# Changing a nanobody against UPF0235 protein G4V39_08120

The target was UPF0235 protein G4V39_08120 from Thermodesulfobacteriaceae.

Target sequence: MDPIVSHPQGVILKIHVQPRAKKTEIVGRHGQAVKIRLAAPPVDGRANEALVAYLAKILSRPRTDFSIISGAKGREKKILIRGATIEEVTKAFGV

Starting nanobody, numbered sequentially along the chain: QVQLVETGGGLVQAGGSLRLSCATSGFSSDYLSRGWYRQAPGKERELVASIFETGPKIYADSVKGRFTISRDNAKNTISLEMNSLKPDDTAVYYCNIVLSKYTGRENWGQGTQVTVSS

Here is the predicted structure of the unmutated complex.
Amino acid sequence: MDPIVSHPQGVILKIHVQPRAKKTEIVGRHGQAVKIRLAAPPVDGRANEALVAYLAKILSRPRTDFSIISGAKGREKKILIRGATIEEVTKAFGV
Amino acid sequence: QVQLVETGGGLVQAGGSLRLSCATSGFSSDYLSRGWYRQAPGKERELVASIFETGPKIYADSVKGRFTISRDNAKNTISLEMNSLKPDDTAVYYCNIVLSKYTGRENWGQGTQVTVSS
Repeated sequence: MDPIVSHPQGVILKIHVQPRAKKTEIVGRHGQAVKIRLAAPPVDGRANEALVAYLAKILSRPRTDFSIISGAKGREKKILIRGATIEEVTKAFGV
Repeated sequence: QVQLVETGGGLVQAGGSLRLSCATSGFSSDYLSRGWYRQAPGKERELVASIFETGPKIYADSVKGRFTISRDNAKNTISLEMNSLKPDDTAVYYCNIVLSKYTGRENWGQGTQVTVSS
């Protein structure tokens, strides 16, 4: 029931997105996901780009390391972070 | 028991094409992804292409535009169409499956040799 799971290519991070926020911020654990408030319009490609940009900044990794593997159109998303470790992602997102 | 059987490897001249196939069976849980990895002599095993159960595909930069991963759910197979092959593509190619319930468990095939001559 962990929001952060291993994969041969790196780590899969489960995210619950709350759009239309004043600022982008990590809220904390939300069930089996990390809740992120996102300063972007809901449910379009701009929201996904903003989310990836934020995660890349937090982890100091290029955006090309991140792939949305589930939930591109929804608020519940899974993101593959290529080359990442469980330890680095856990520290970054406080779970 | 999970089984993965690779076929379609062989010797081909540079610029040629091959199609690899991997039959998967023997798993009772949902899976996250299936994919192709390769290992050349003296090198580490590296991603070639993967396809997630949800549909997204991921390719190594070195094969983008030349290789295509696909799946046939009725036959429980994935395939790798390899075009414009180069000598640097010479490697043993491995099929892989990552199960949803036990994501720390990885299952690999025995591998199939691909040799690209100049």

Every structure and every shift in binding described here was computed, not measured.

## Mutant 1: Ser33Arg, Ile58Glu, Gly104Thr

The binder's Ser33, in CDR1, hydrogen-bonded to target His7. Ile58 in CDR2 grazed target Gln9, Ser67, Leu80 and Arg82, and Gly104 in CDR3 brushed target Ser6.

Next to the starting design, this mutant was predicted to bind far worse. It could not be placed reliably on the target, so its contacts were unknown. Arginine may have been too long to replace serine beside His7, though any of the changes could have contributed. The starting sequence remained the working design.

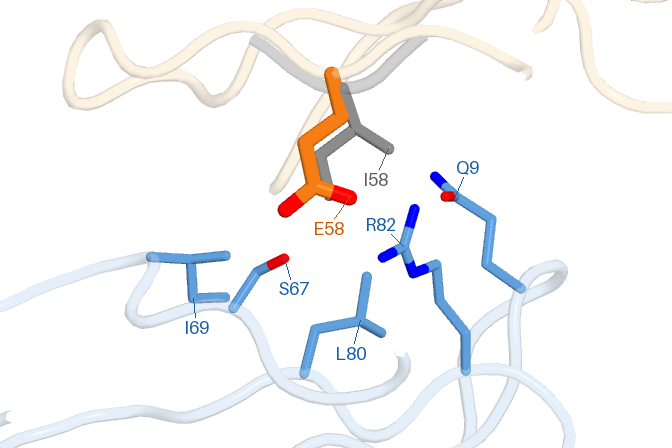
Ile58Glu is overlaid on the earlier pose, with the old side chain gray, the new one orange, and target Gln9, Ser67, Leu80 and Arg82 blue. The close-ups each come from a single predicted structure, whose polar contacts are dashed; the text counts only contacts that most of the models share.

## Mutant 2: Ser33Asp, Phe52Leu, Asn96Phe

Ser33 shared its partner, target His7, with Phe52 of CDR2, whose ring also lay against target Ile69 and Leu80. Asn96 in CDR3 just reached target Pro8.

The predicted consequence was greatly weakened binding. No dependable complex emerged. Leucine keeps phenylalanine's hydrophobicity but lacks its broad, flat face, and aspartate may have put a charge where water could not easily reach it.

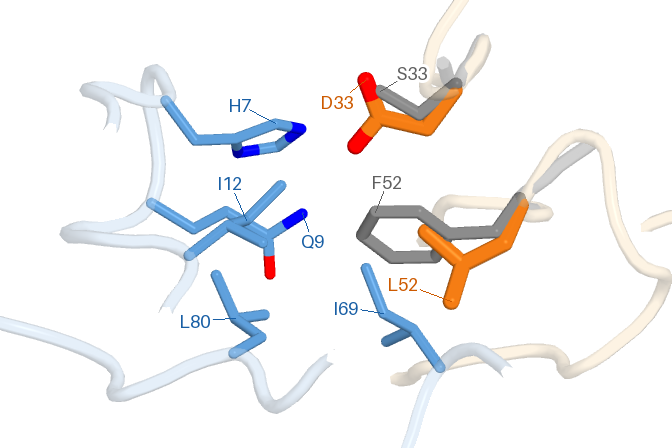
Phe52Leu and Ser33Asp are overlaid on the earlier pose near target His7, Ile69 and Leu80.

## Mutant 3: Leu32Tyr, Ser33Thr, Ile58Tyr

Leu32 in CDR1 lightly touched target Ile12 and Lys78. It was changed along with Ser33, the partner of target His7, and the loosely engaged Ile58.

I'd call this combination a heavy loser for predicted binding. Its position on the target was uncertain. Threonine retained a hydroxyl, so the trouble may have been bulk, from either its extra methyl group or the new tyrosine rings.

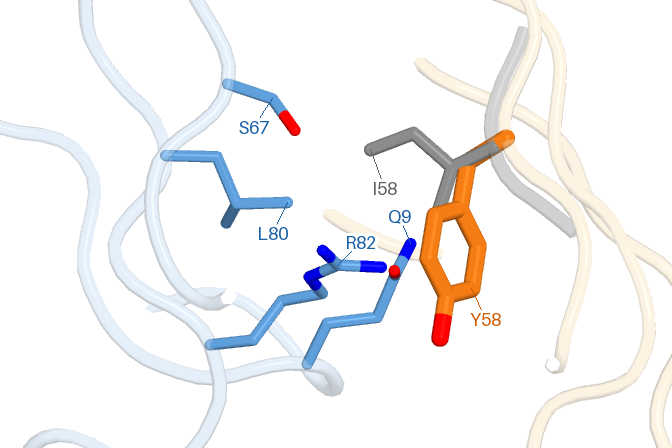
Ile58Tyr is overlaid on the earlier pose near target Gln9, Ser67, Leu80 and Arg82.

## Mutant 4: Leu32Tyr, Ser50Gly, Phe52Leu

Ser50 in CDR2 hydrogen-bonded to target Gln9. Phe52 covered target His7, Ile69 and Leu80, while Leu32 skimmed target Ile12 and Lys78.

With these changes in place, the binder was expected to bind far worse, and it found no convincing orientation. Glycine has no side chain to bond with Gln9, and leucine is smaller than phenylalanine, so the interface plausibly lost both polar and nonpolar support. Keeping Ser33 was not enough.

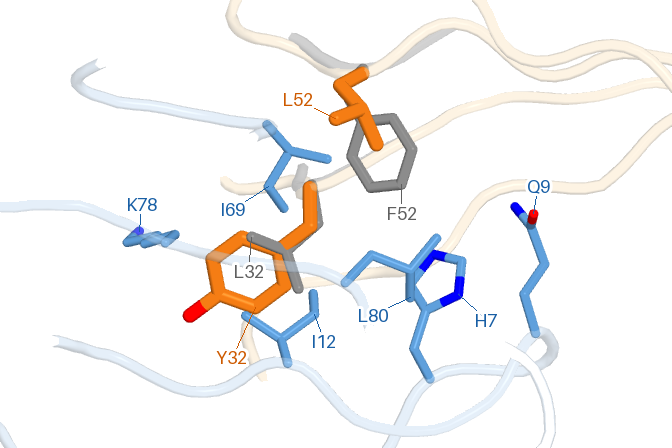
Phe52Leu and Leu32Tyr are overlaid on the earlier pose near target His7, Ile12, Ile69, Lys78 and Leu80.

## Mutant 5: Ser28Thr, Pro56Asp, Ile58Tyr

Pro56 in CDR2 rested against target Ile69. Ser28 in CDR1 had no lasting partner, and Ile58 made only glancing contacts.

These changes appeared highly detrimental to modelled binding. There was no trustworthy complex to inspect, but charged aspartate seemed a poor neighbour for hydrophobic Ile69. Ile58Tyr, shared with mutant 3, was another suspect.

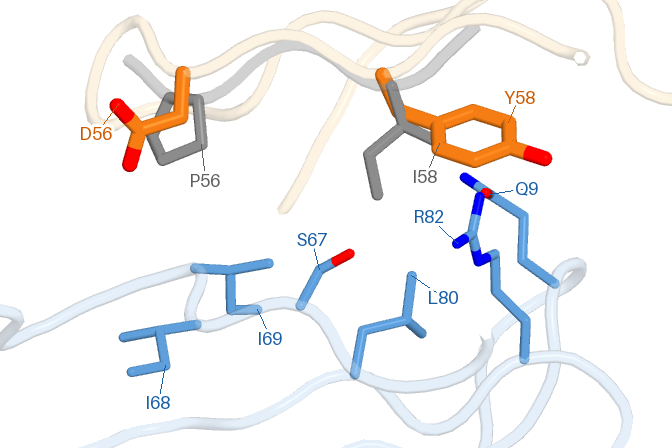
Ile58Tyr and Pro56Asp are overlaid on the earlier pose near target Ser67, Ile69, Leu80 and Arg82.

## Mutant 6: Val98Asn, Thr103Phe

Both changes lay in CDR3, where Val98 nestled against target His7 and Pro8, and Thr103 grazed target Val5 and Ser6.

Compared with the working design, this mutant was predicted to bind far worse. Its placement was unresolved. Asparagine's polar amide may have suited the Pro8 ring less well than valine did, or phenylalanine may have crowded the nearby target strand.

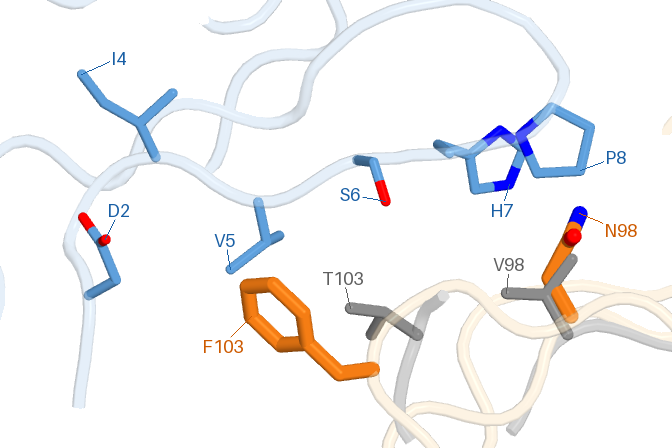
Thr103Phe and Val98Asn are overlaid on the earlier pose near target Val5, Ser6, His7 and Pro8.

## Mutant 7: Ser33Arg, Pro56Thr, Thr103Ser

These changes affected Ser33's hydrogen bond to target His7, Pro56's packing against target Ile69, and Thr103's faint contact with target Val5 and Ser6.

The computed consequence was sharply weakened binding, with no reliable arrangement of the partners. The recurrence of Ser33Arg suggested limited room beside His7, although a polar hydroxyl next to Ile69 could also have been costly.

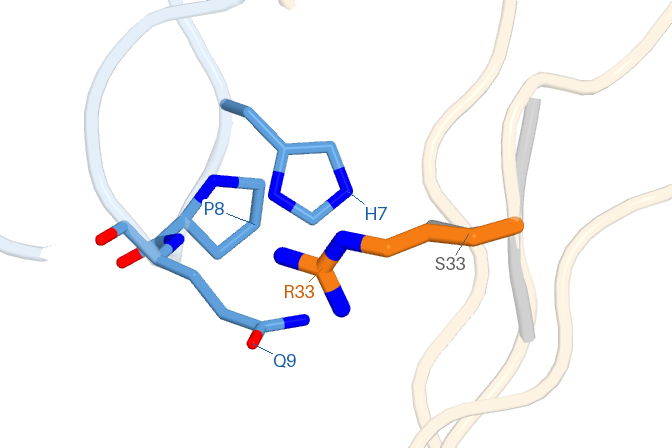
Ser33Arg is overlaid on the earlier pose near target His7, Pro8 and Gln9.

## Mutant 8: Leu32Glu, Pro56Ile

Leu32 had only brushed target Ile12 and Lys78, whereas Pro56 sat against target Ile69.

I'd call this pair a big winner for predicted binding, and it became the working design. Glu32 formed a salt bridge with Lys78 and packed against Ile12, while Ile56 kept the contact with Ile69. In the binder's framework, Tyr37 gained packing against target Gln9, and Trp108 against target Pro8.

Glutamate probably suited this mixed surface because its methylene groups can lie on a hydrophobic residue while its carboxylate reaches a lysine. Isoleucine kept position 56 nonpolar, unlike the earlier aspartate and threonine. Neither change was tested alone, so the credit belonged to the pair.

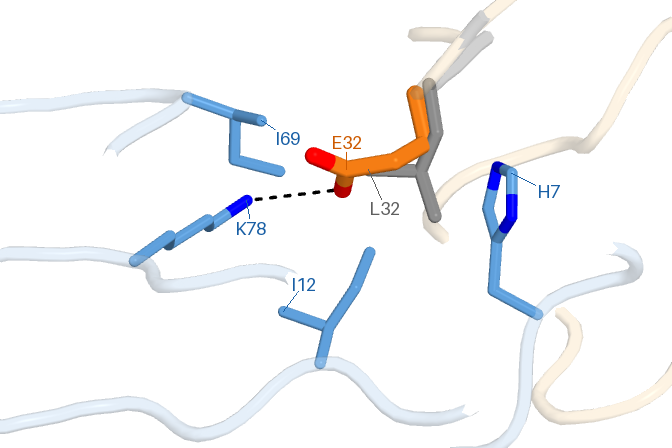
Leu32Glu is shown with target His7, Ile12, Ile69 and Lys78.

## Mutant 9: Thr54Ala, Thr103Pro

Thr54 in CDR2 hydrogen-bonded to the backbone of target Ile69 and leaned on target Ser70. Thr103 scarcely reached target Val5 and Ser6.

With both changes in place, the binder was expected to bind about as well as the working design, and neither was kept. Ala54 lost the hydrogen bond and only grazed its neighbours. Pro103 packed against Val5, and Glu32 added packing against target Lys78. A loss and a gain may have cancelled, or both may have mattered little.

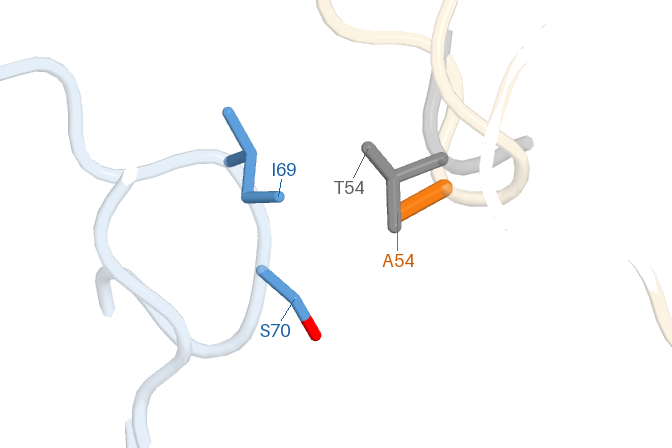
Thr54Ala is shown with target Ile69 and Ser70.

## Mutant 10: Ser50Tyr, Val98Asp, Ser100Arg

Ser50 bonded to target Gln9, Val98 lay against target His7 and Pro8, and Ser100 in CDR3 brushed target Met1.

The combination appeared severely detrimental to predicted binding. No credible complex was obtained. Tyrosine probably held its hydroxyl too far out to stand in for serine, and aspartate, like asparagine before it, would have brought polarity to a spot that valine had filled.

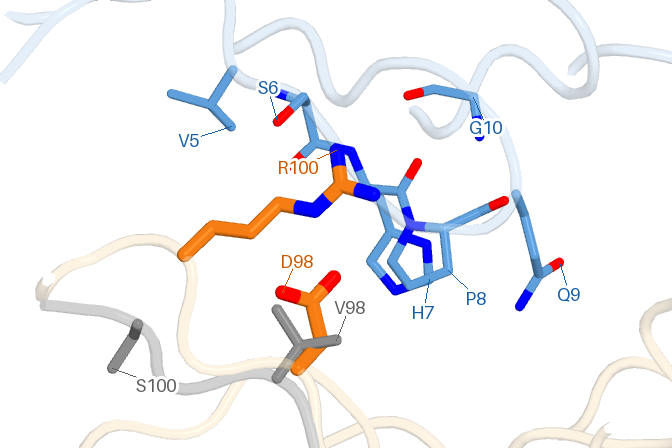
Val98Asp and Ser100Arg are overlaid on the earlier pose near target Ser6, His7, Pro8 and Gln9.

## Mutant 11: Phe52Tyr, Tyr59Asp

Phe52 sat among target His7, Ile69 and Leu80, while Tyr59, also in CDR2, lightly touched target Arg82.

Next to the working design, this mutant was predicted to bind far worse. Its contacts could not be assigned with confidence. Tyrosine adds only a hydroxyl to phenylalanine, but that may have been costly in a snug, largely nonpolar site. Losing the Tyr59 ring was another possible cause, despite aspartate's potential attraction to Arg82.

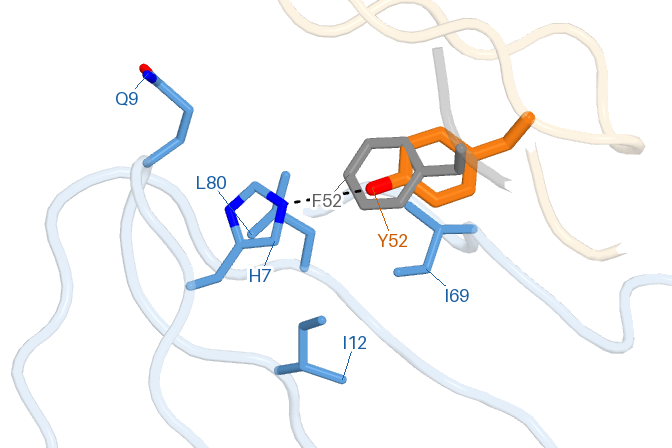
Phe52Tyr is shown with target His7, Gln9, Ile12, Ile69 and Leu80.

## Mutant 12: Ser50Gly, Ile56Thr, Tyr59Leu

Within CDR2, Ser50 bonded to target Gln9, Ile56 pressed against target Ile69, and Tyr59 skimmed target Arg82.

The modelled consequence was much weaker binding, without a settled orientation. Gly50 and Thr56 had each occurred in earlier unfavorable mutants, consistent with a need for a hydrogen bond to Gln9 and a nonpolar partner for Ile69.

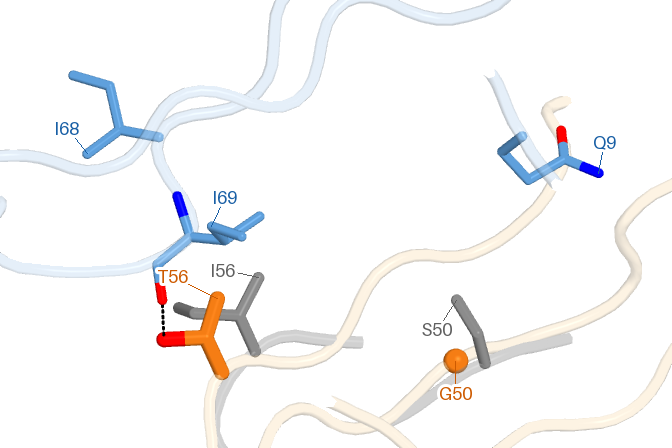
Ile56Thr and Ser50Gly are shown with target Gln9, Ile68 and Ile69.

## Mutant 13: Ile58Leu, Arg105Gln

In the working design, Ile58 now packed against target Arg82. Arg105 in CDR3 had no persistent target contact.

I'd call this pair a loser for predicted binding. Leu58 packed against target Ser67 instead of Arg82, and Gln105 also lacked a steady partner. Moving the side chain's branch point may have worsened the fit at position 58, but an indirect effect of removing Arg105's charge could not be excluded.

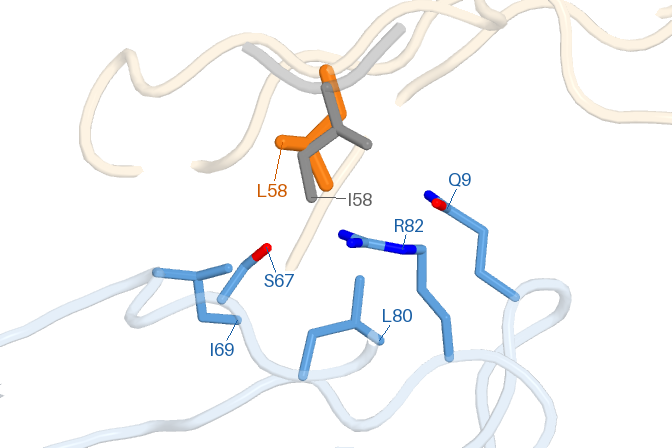
Ile58Leu is shown with target Gln9, Ser67, Leu80 and Arg82.

## Mutant 14: Ser33Glu, Phe52Asn, Ile58Arg

Ser33 and Phe52 both engaged target His7, with Phe52 also covering target Ile69 and Leu80. Ile58 lay against target Arg82.

With these changes, the binder was expected to bind far worse. It could not be positioned reliably. Glutamate may have crowded His7, asparagine offered little nonpolar surface, and arginine could have repelled Arg82.

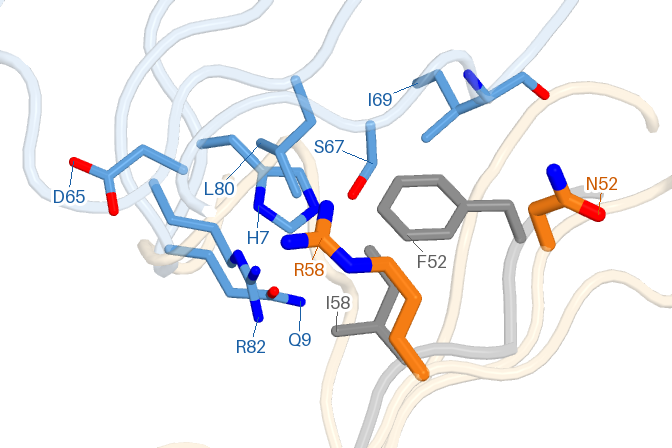
Phe52Asn and Ile58Arg are overlaid on the earlier pose near target His7, Ile69, Leu80 and Arg82.

## Mutant 15: Glu32Ile, Thr54Ser, Tyr59Arg

Glu32 paired with target Lys78 and rested on target Ile12. Thr54 engaged the target's Ile69 backbone and Ser70, and Tyr59 grazed target Arg82.

These changes appeared detrimental to computed binding. Ile32 retained the Ile12 packing without the salt bridge, and Ser54 retained the hydrogen bond without the Ser70 packing. Arg59 had no steady partner, and binder Tyr37 stopped packing against target Gln9. Because mutant 9 had tolerated alanine at position 54, the missing salt bridge seemed a likelier cause than Ser54, though Arg59 could have contributed.

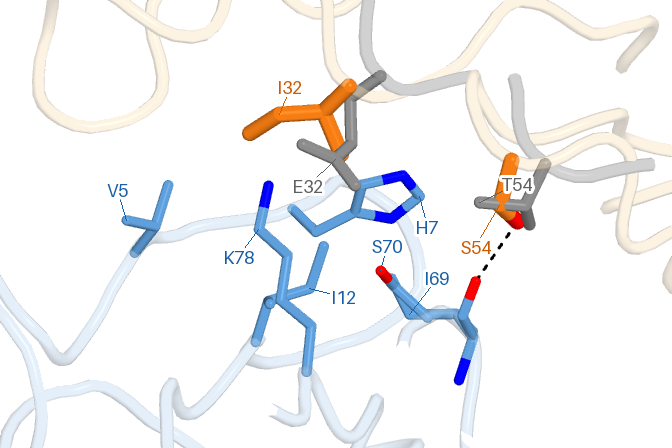
Glu32Ile and Thr54Ser are shown with target Ile12, Ile69, Ser70 and Lys78.

## Mutant 16: Leu99Ile, Thr103Pro, Gly104Asn

In CDR3, Leu99 had no lasting target contact, Thr103 brushed target Val5 and Ser6, and Gly104 just reached Ser6.

Next to the working design, this mutant was predicted to bind better, and its changes were kept. Pro103 packed against Val5, and Asn104 hydrogen-bonded to Ser6. Ile99 had no steady partner, and binder Glu106 lost its packing against target Pro8.

Proline had made the same contact in mutant 9 without a net gain, so asparagine's bond may have made the difference. However, that mutant also lacked Thr54, and Ile99 could have reshaped the loop, so no single change could be credited.

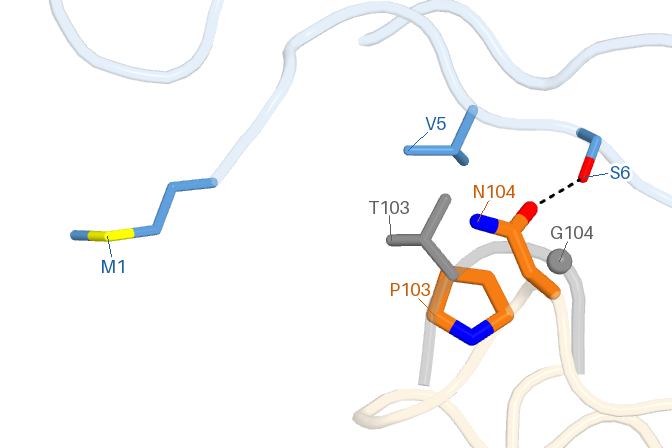
Thr103Pro and Gly104Asn are shown with target Met1, Val5 and Ser6.

## The final design

Mutant 16 was the best design overall, carrying Leu32Glu, Pro56Ile, Leu99Ile, Thr103Pro and Gly104Asn. It was predicted to bind far better than the starting nanobody, with a confidently modelled interface.

Final sequence: QVQLVETGGGLVQAGGSLRLSCATSGFSSDYESRGWYRQAPGKERELVASIFETGIKIYADSVKGRFTISRDNAKNTISLEMNSLKPDDTAVYYCNIVISKYPNRENWGQGTQVTVSS

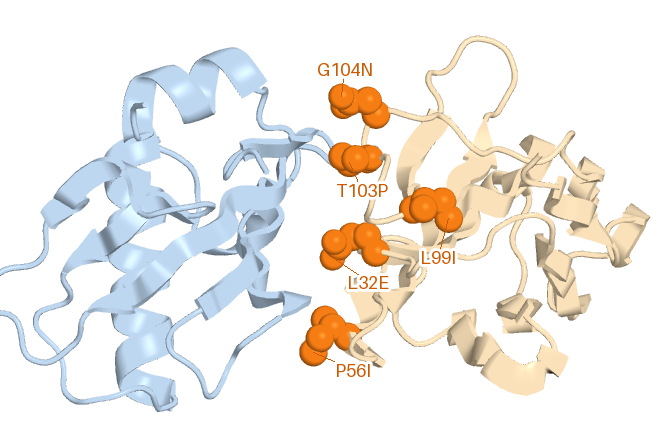
The final complex is shown with the target pale blue, the binder pale orange, and side chains that differ from the start as orange spheres.

## What this target wants from a binder

The predictions favored a close fit around the target's His7, Pro8 and Gln9 loop. Small binder hydroxyls at Ser33 and Ser50 supplied hydrogen bonds, nonpolar Val98 lay against His7 and Pro8, and Phe52 spanned target His7, Ile69 and Leu80. Framework Tyr37, Leu47 and Trp108 supported the same loop.

Around that core, the predictions favored glutamate at binder position 32 for target Lys78 and Ile12, together with a hydrophobic residue at 56 for target Ile69. They also favored proline at 103 with asparagine at 104, facing target Val5 and Ser6. Position 54 seemed more forgiving.

They argued against enlarging or charging Ser33, replacing Ser50 or Phe52, putting polar groups at 56 or 98, and disturbing Ile58 or Tyr59. Because every mutant combined changes, these preferences remain inferences from recurring patterns.